A nanobody against a Streptomyces YceI family protein

The starting design is a 114-residue nanobody with no reliably predicted position on its target, a YceI family protein from Streptomyces. All structures and binding outcomes here come from computation, not measurement.

Target: MTTKALPAAALPPPPPPAGPDWLPRPGAYTAAPDRCIVELTGRIGPLVTLRRRLVAADASLTVTPEPEHCALSLELTGRPLHGARFTFVSTAIASEDHGSRLTAAGDLALRDGPPTPAVLALRVVERTDDELLVLGVLRLPYRPLHRATGLTLPRTRPADRVRLLVAAEFTCPA

Starting design: QVQLVESGGGLVQVGGSLRLSCVVSGSRFRIYYIGWYRQAPGKRREMVADIFDDLYIDYAGSVKGRFTISRDNAKKTSYLQMNNVKPEDTGVYYCRLDLWSGYWGQGTQVTVSS

Co-folded model of the target and the binder:
């Protein structure tokens, strides 16, 4: 058995993925707790790094044939939140860079507090017919975070010091 | 089973450079997160740098501008380029794979001499 190498010159670029091509098949997707890692990260002062694991009590992605009707939600809790719940519920999901990047606009709520707008920036790192692996970053607004956890940020960099880092494998049960 | 192997440590003169590698085996997945940590004798293990895909790179203040973290997903390898090293950079350097289980390597010794 022999394989002849193709000439390297002038190969066309692959076509960009269309919106439906970045999505797995429609369905109700979830991420198991051990396949959804959420860390609260940031710096407190020049030498101290904040890193705290949160618990994803629920991580859900509804996939539909029309991308604008997909929905993402996260319910987070854990010791760093002193038992409070953070919920993020998307209101719009947009695809960029031929499906490799997603922007999930939504509402972030802490405990019984009012929802505030937030954006979860996502990177799609793998996609199969029934699996979607994403990484995400959400910047936390300082005042709700301080109110819920007692976390005090240094004045020198209060706006950008705390983030949620997300790594989640969403799968659809057969 | 996931395994991490650090290499590239050794003796380096003050002001010199050294490149550490962390090779991941036993995983089919793209490296999402790699963190480099170090521990000097009698001190706590401290974060040096971490990388979270193309979304996030961070450095400890003591190494910012001198060290560079990178990754090569095809080789399942992370690199820590250490430039302009100082005596306080002496220690055992560890890599930590992903946030899920917190796998650690066995460490590689870096000794900075004058």
């Amino acid at each position: 058995m022999t394989t002849k190498a193709l000439p390297a010159a002038a190969l066309p670029p692959p076509p960009p993925p269309a919106g439906p091509d970045w999505l797995p098949r429609p369905g109700a997707y979830t991420a198991a707790p051990d396949r959804c890692i959420v860390e609260l990260t940031g710096r407190i002062g020049p030498l101290v790094t904040l890193r705290r694991r949160l618990v994803a009590a629920d991580a859900s992605l509804t996939v539909t044939p029309e991308p604008e009707h997909c929905a993402l939600s996260l319910e987070l809790t854990g010791r760093p939140l002193h038992g409070a719940r953070f919920t993020f519920v998307s209101t719009a999901i947009a695809s960029e860079d031929h499906g490799s990047r997603l922007t999930a606009a939504g509402d972030l709520a802490l405990r019984d507090g009012p929802p505030t707008p937030a954006v979860l920036a996502l990177r799609v790192v793998e996609r199969t017919d029934d699996e979607l692996l994403v990484l995400g970053v959400l910047r936390l607004p300082y005042r709700p975070l301080h109110r819920a956890t007692g976390l005090t940020l240094p004045r020198t960099r209060p706006a950008d010091r705390v983030r949620l880092l997300v790594a989640a494998e969403f799968t659809c049960p057969a | 089973q996931v395994q991490l192997v650090e290499s590239g440590g050794g003796l380096v003169q003050v002001g010199g450079s050294l490149r550490l590698s962390c090779v991941v085996s036993g995983s089919r997945f793209r490296i999402y997160y790699i963190g480099w940590y170090r521990q000097a004798p009698g001190k706590r293990r401290e974060m040096v740098a971490d990388i979270f895909d193309d979304l996030y790179i961070d450095y400890a203040g003591s190494v910012k501008g001198r060290f560079t973290i990178s990754r090569d997903n095809a080789k399942k390898t992370s690199y820590l380029q250490m430039n302009n090293v100082k005596p306080e950079d002496t220690g055992v350097y560890y890599c930590r794979l992903d946030l899920w289980s917190g796998y650690w390597g066995q460490g590689t010794q870096v000794t900075v001499s004058s």

Numbering is sequential along each chain and follows no antibody scheme. Every swap is in the binder, and target residues are identified as such.

Step 1. F29Y/R30D/Y32L/D50S weakens predicted binding. The swaps add a hydroxyl, reverse a charge and remove a ring in CDR1, and take an acid from CDR2. Neither design has a dependable pose, so contacts cannot explain the loss.

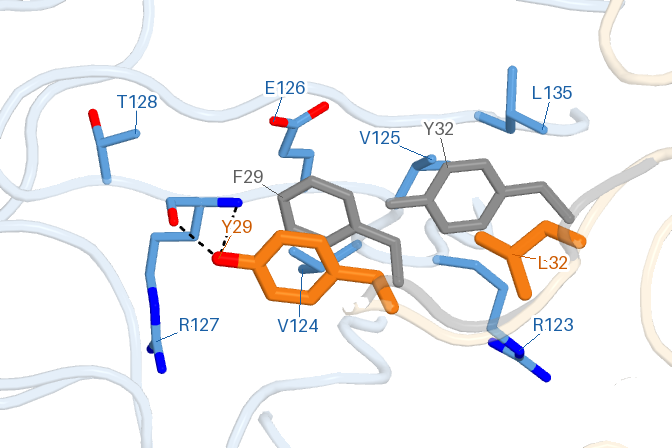
Y32L and F29Y near target V125, E126 and L135, with the old binder laid onto the new pose; old side chains are gray, new ones orange and target residues blue. Only one of the repeated predictions is pictured each time, with dashes for its possible hydrogen bonds; the text goes by what most predictions agree on, which may be fewer bonds.

Step 2. In short, Y33F/F52G is predicted to bind worse. CDR1 loses a hydroxyl and CDR2 an entire aromatic side chain, while the placement stays uncertain.

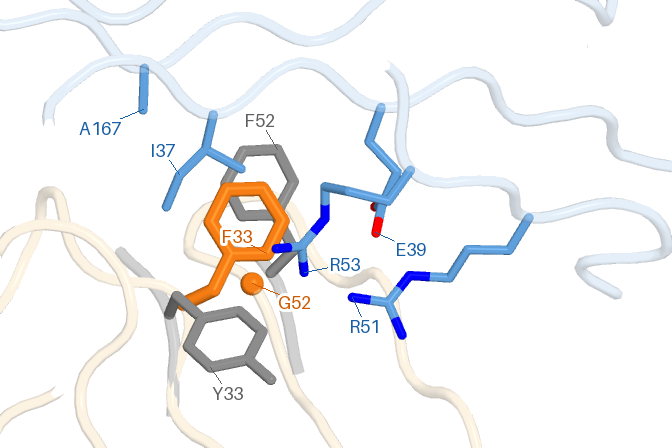
F52G and Y33F near target I37, E39 and R51, with the old binder laid onto the new pose.

Step 3. The F29L/F52R/D54N/D58H variant is predicted to bind about equally well. A smaller hydrophobic residue in CDR1 and a more positive CDR2 yield no settled interface, and the starting design stays.

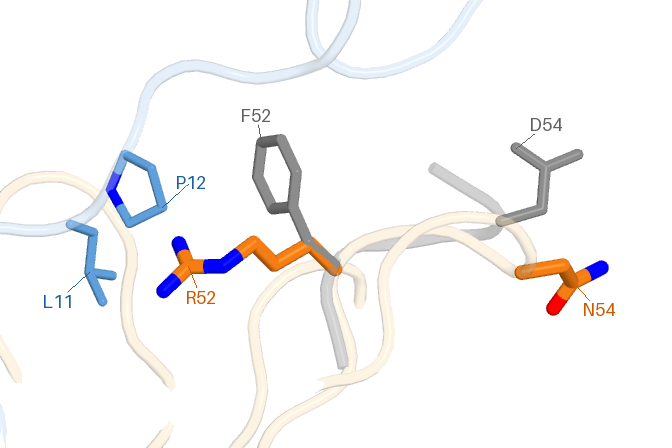
F52R and D54N near target L11 and P12, with the old binder laid onto the new pose.

Step 4. R30L is probably neutral for predicted binding. Trading this CDR1 charge for a hydrophobic side chain leaves the pose unresolved, and the swap is dropped.

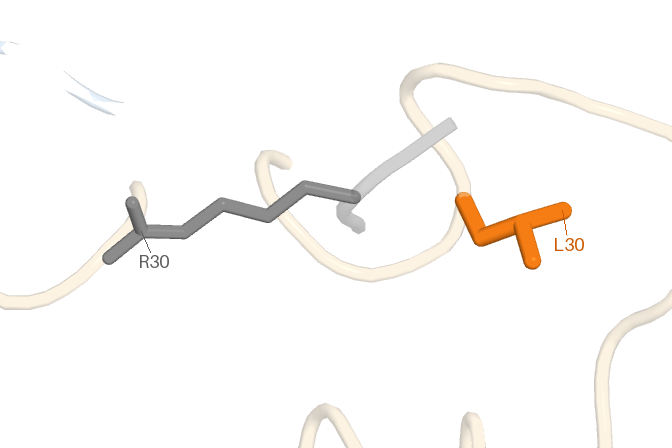
R30L, with the old binder laid onto the new pose and no target residue close enough to draw.

Step 5. As modelled, Y32S/Y33H looks neither better nor worse than the running best. Both CDR1 tyrosines become smaller polar residues, but a tie between unplaced designs says little about either position.

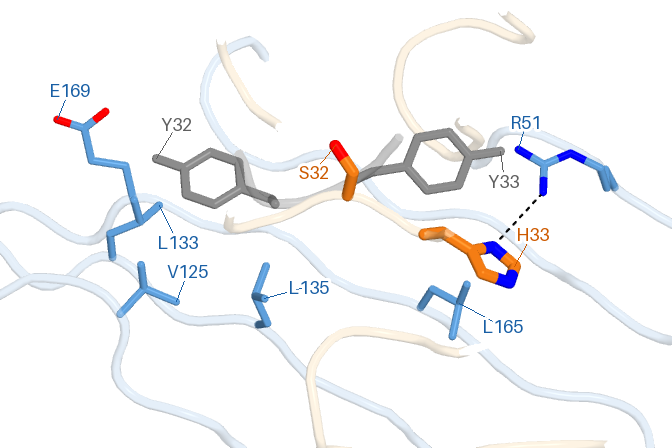
Y32S and Y33H near target R51, L133 and L135.

Step 6. Between R30K/D50L/Y56R/D58N and the running best, the predicted advantage lies with the running best. CDR2 loses two acids and gains an arginine, with no trustworthy contacts to show which swap matters.

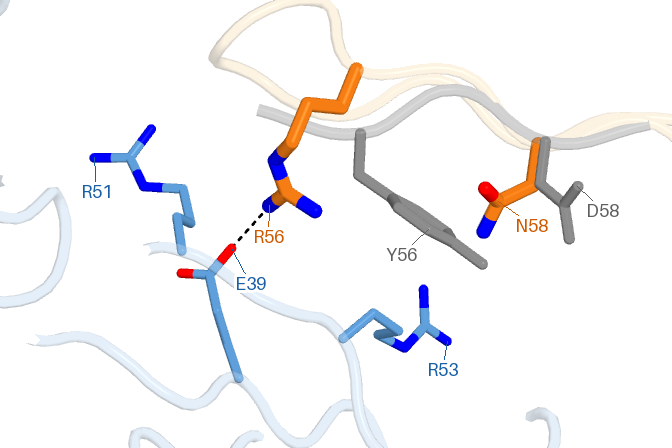
Y56R and D58N near target E39, R51 and R53, with the old binder laid onto the new pose.

Step 7. The predicted consequence of R30N/Y32R/D50L/F52N is weaker binding. Aromatic residues in CDR1 and CDR2 turn polar, among other changes, and the binder remains unplaced.

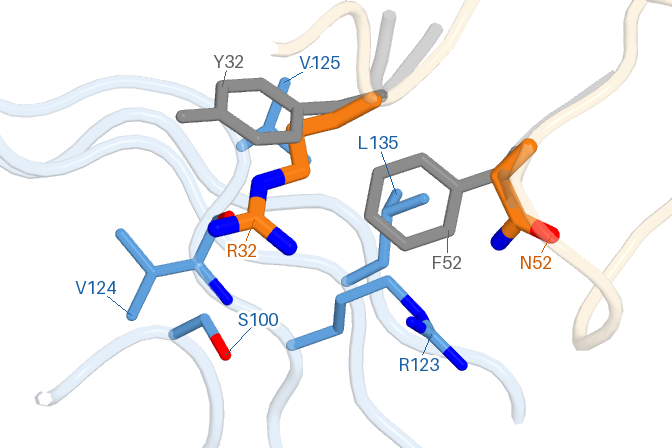
Y32R and F52N near target R123, V125 and L135, with the old binder laid onto the new pose.

Step 8. For Y32R/F52S/Y59L/L99N, worse binding is the expected result. Three rings and a CDR3 leucine are replaced, again without a pose to interpret. The starting design is still the running best.

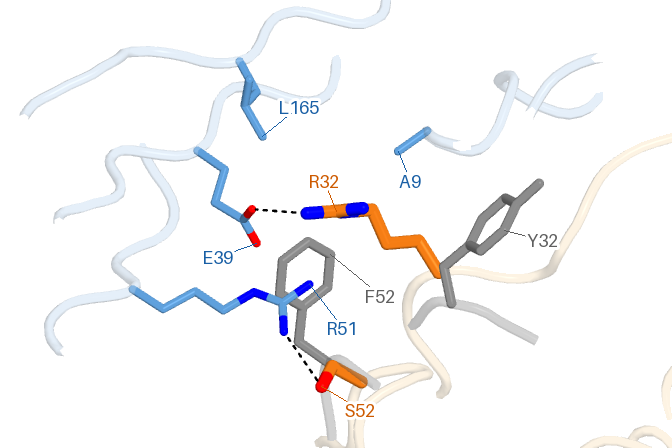
Y32R and F52S near target E39, R51 and L165, with the old binder laid onto the new pose.

Step 9. The R28K/D98Q variant is predicted to bind better, and both swaps carry forward. A defined pose now appears. K28 in CDR1 makes no lasting contact, while Q98 in CDR3 grazes target I37, R51 and R53. These light contacts do not explain the gain, and neither swap can be credited alone.

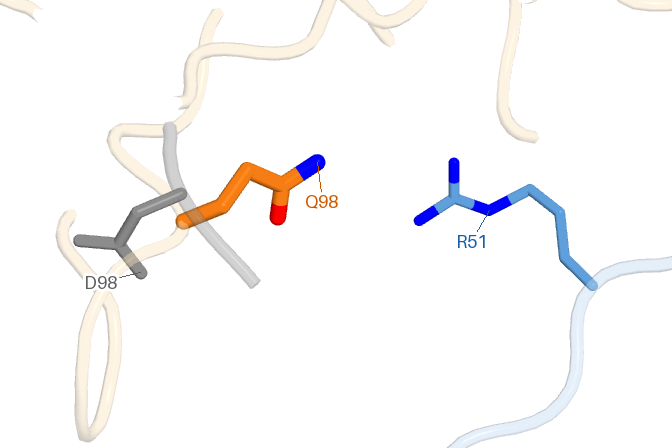
D98Q beside target R51.

Step 10. D58E probably lowers predicted binding, though the call is uncertain. In CDR2, D58 only brushes target T49, whereas the longer glutamate rests against it and forms a salt bridge with target R43. The apparently better contacts do not account for the outcome, and D58 stays.

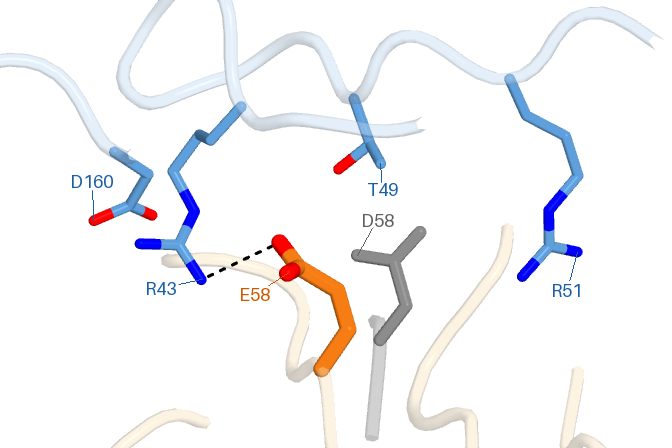
D58E near target R43, T49 and R51.

Step 11. Y56N/Q98L looks like a worse binder than the running best in the prediction. Y56 in CDR2 lies against target T41, R163 and L165, a surface that asparagine is probably too small to cover. Leucine also removes the polar group from position 98, near target R51 and R53. The defined pose is lost, and either swap could be responsible.

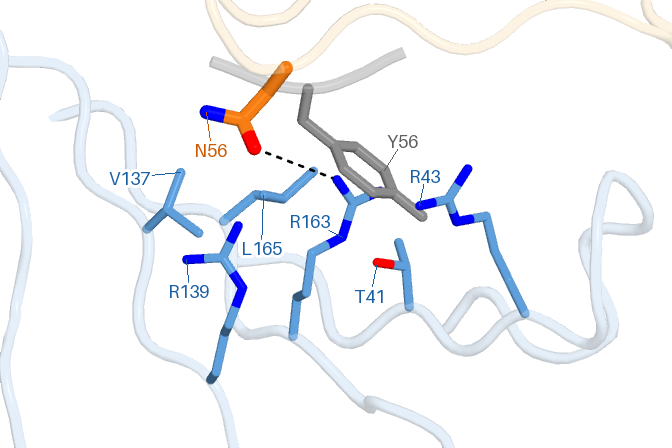
Y56N near target T41, R163 and L165.

Step 12. F29H holds a large predicted advantage over the running best and replaces it. In CDR1, F29 presses against target E126, but phenylalanine offers a carboxylate no hydrogen bond. Histidine keeps the ring contact and adds that bond, which plausibly explains the gain from this single swap.

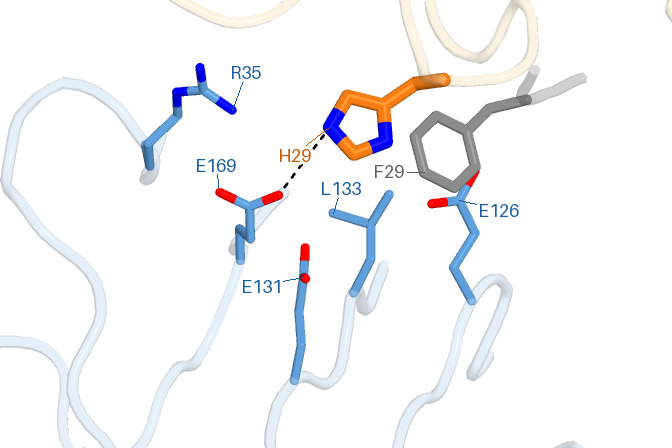
F29H near target E126, L133 and E169.

Step 13. F52S/D54F weakens predicted binding greatly. In CDR2, F52 covers a hydrophobic patch of target L135, V137, L165 and A167, and D54 forms a salt bridge with target R123. Serine cannot fill the patch, and phenylalanine cannot pair with the charge. The variant has no reliable pose, possibly because of both losses.

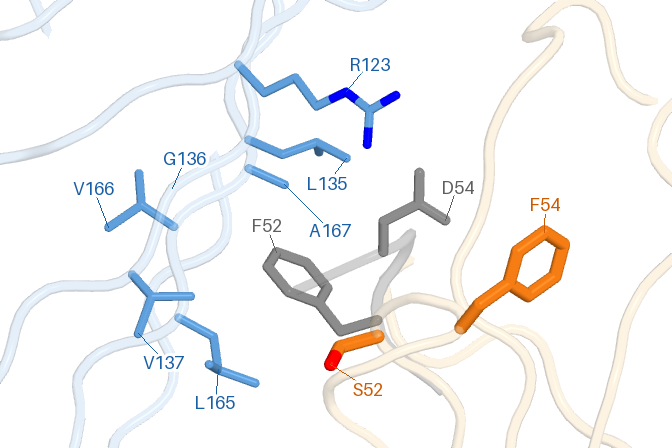
F52S and D54F near target R123, L135, V137 and L165, with the variant laid onto the earlier design's pose.

Step 14. In brief, the predicted binding of H29R/D58E/Q98M/W100Y is worse. R29 exchanges the histidine's contacts for salt bridges with target E126, E131 and E169. D58, by now paired with target R43 and R51, loses the R51 bridge as glutamate. M98 lacks the backbone hydrogen bond from Q98 to target R53.

In CDR3, W100 spans target R35, L133, A167, A168 and E169 and has a backbone hydrogen bond to target R53. The smaller tyrosine only lies against target R35 and hydrogen-bonds to target E169. Binder Y32 also leaves target V125 and E126, while gaining A167. The new charge pairs apparently fail to offset these losses, though no swap is isolated.

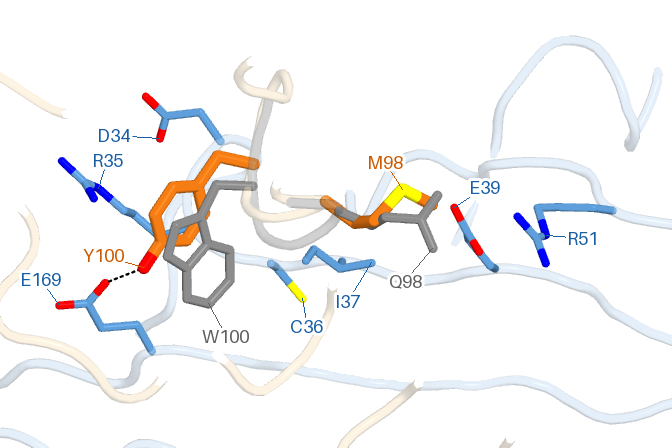
W100Y and Q98M near target R35, I37, R51 and E169.

Step 15. The Y32V variant is expected to bind worse. Y32 in CDR1 reaches across target V125, E126, L133 and L135 and hydrogen-bonds to E126. Valine retains only the contact with target L135, suggesting that hydrophobicity without the tyrosine's reach is insufficient in this pose.

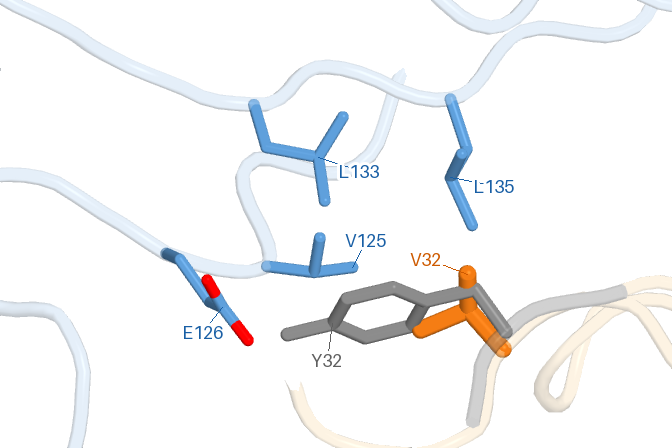
Y32V near target V125, E126, L133 and L135.

Step 16. R30G/I31L/Y56H/D58E improves predicted binding and becomes the running best. R30 only skims target E126, whereas G30 hydrogen-bonds to it through the backbone. Position 31 makes no persistent contact before or after. The ring at position 56 moves from target R163 and L165 to V137. E58 gives up the aspartate's salt bridges to target R43 and R51, and only grazes R51 and R163.

Elsewhere, binder K28 gains salt bridges with target E131 and E169, and binder F52 adds contact with target V166. Binder D54 loses its bridge to target R123, and binder L55 leaves target L135 and V137. Glycine's flexibility may let CDR1 settle against the acidic patch, but the gain belongs to the whole set. D58E, probably unfavorable alone earlier, may simply be tolerated.

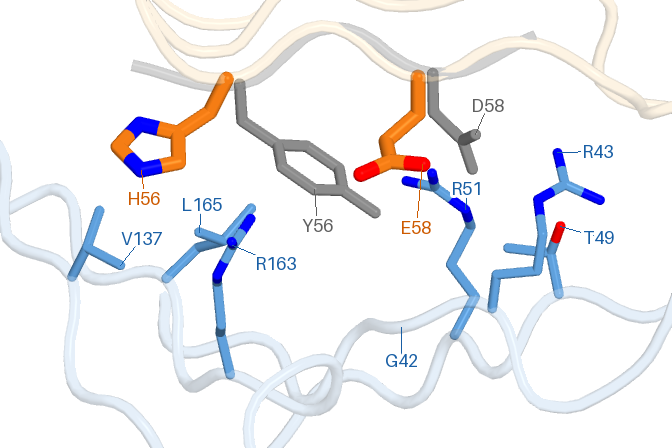
Y56H and D58E near target R43, R51, V137 and R163.

Step 17. G30R/Y32I/H56Y/Q98G looks like a far worse binder in the prediction, and no dependable pose survives. Positions 30 and 56 revert, although G30 bonds to target E126 and H56 touches target V137. Isoleucine removes the ring spanning target V125, E126, L133 and L135, and glycine may loosen the backbone that bonds to target R53. The loss agrees with Y32V but cannot be assigned to one swap.

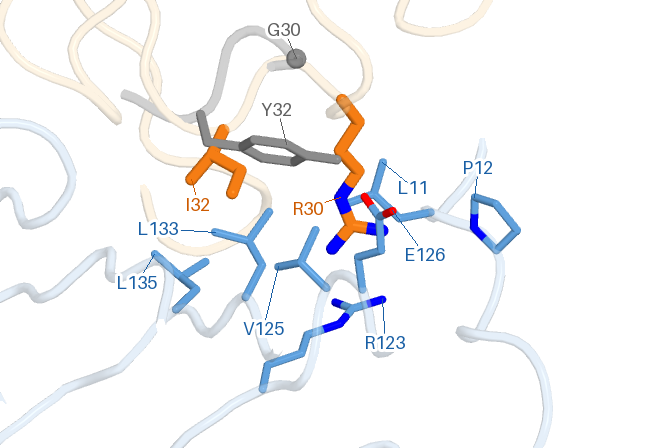
Y32I and G30R near target V125, E126, L133 and L135.

The best design overall is that of step 16, carrying R28K/F29H/R30G/I31L/Y56H/D58E/D98Q. It has a confidently modelled interface and far better predicted binding than the start.

Final design: QVQLVESGGGLVQVGGSLRLSCVVSGSKHGLYYIGWYRQAPGKRREMVADIFDDLHIEYAGSVKGRFTISRDNAKKTSYLQMNNVKPEDTGVYYCRLQLWSGYWGQGTQVTVSS

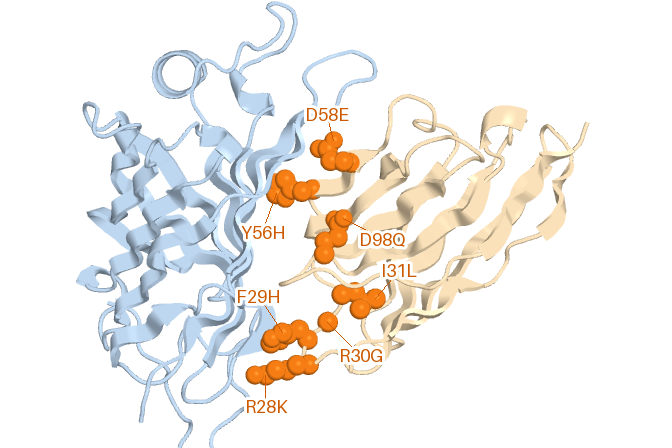
The whole final complex, with the target pale blue, the binder pale orange and side chains that differ from the start as orange spheres.

Against this target, the predictions favor aromatic side chains over the hydrophobic face of its strands. Binder Y32 covers target V125, L133 and L135; binder F52 covers target L135, V137, L165 and V166; and binder H56 meets target V137. Binder W100 stretches from target R35 and C36 to L133 and A167 through E169.

The charged surroundings favor matching polar groups. Target E126, E131 and E169 take hydrogen bonds from binder H29 and the G30 backbone, and salt bridges from binder K28. Target R51 pairs with binder D50 and, along with target E39, hydrogen-bonds to binder Y33. The binder backbone meets target R43 at Y59 and target R53 at Q98 and W100. Binder R96 sits near the like charge of target R53, an untested possible liability.

The single swaps most clearly favor histidine over phenylalanine at binder position 29 and tyrosine over valine at 32. Grouped swaps also argue, less directly, against shrinking binder F52 or W100. Adding salt bridges for their own sake is best avoided, since new ones at binder positions 29 and 58 appear in variants that fare no better in prediction.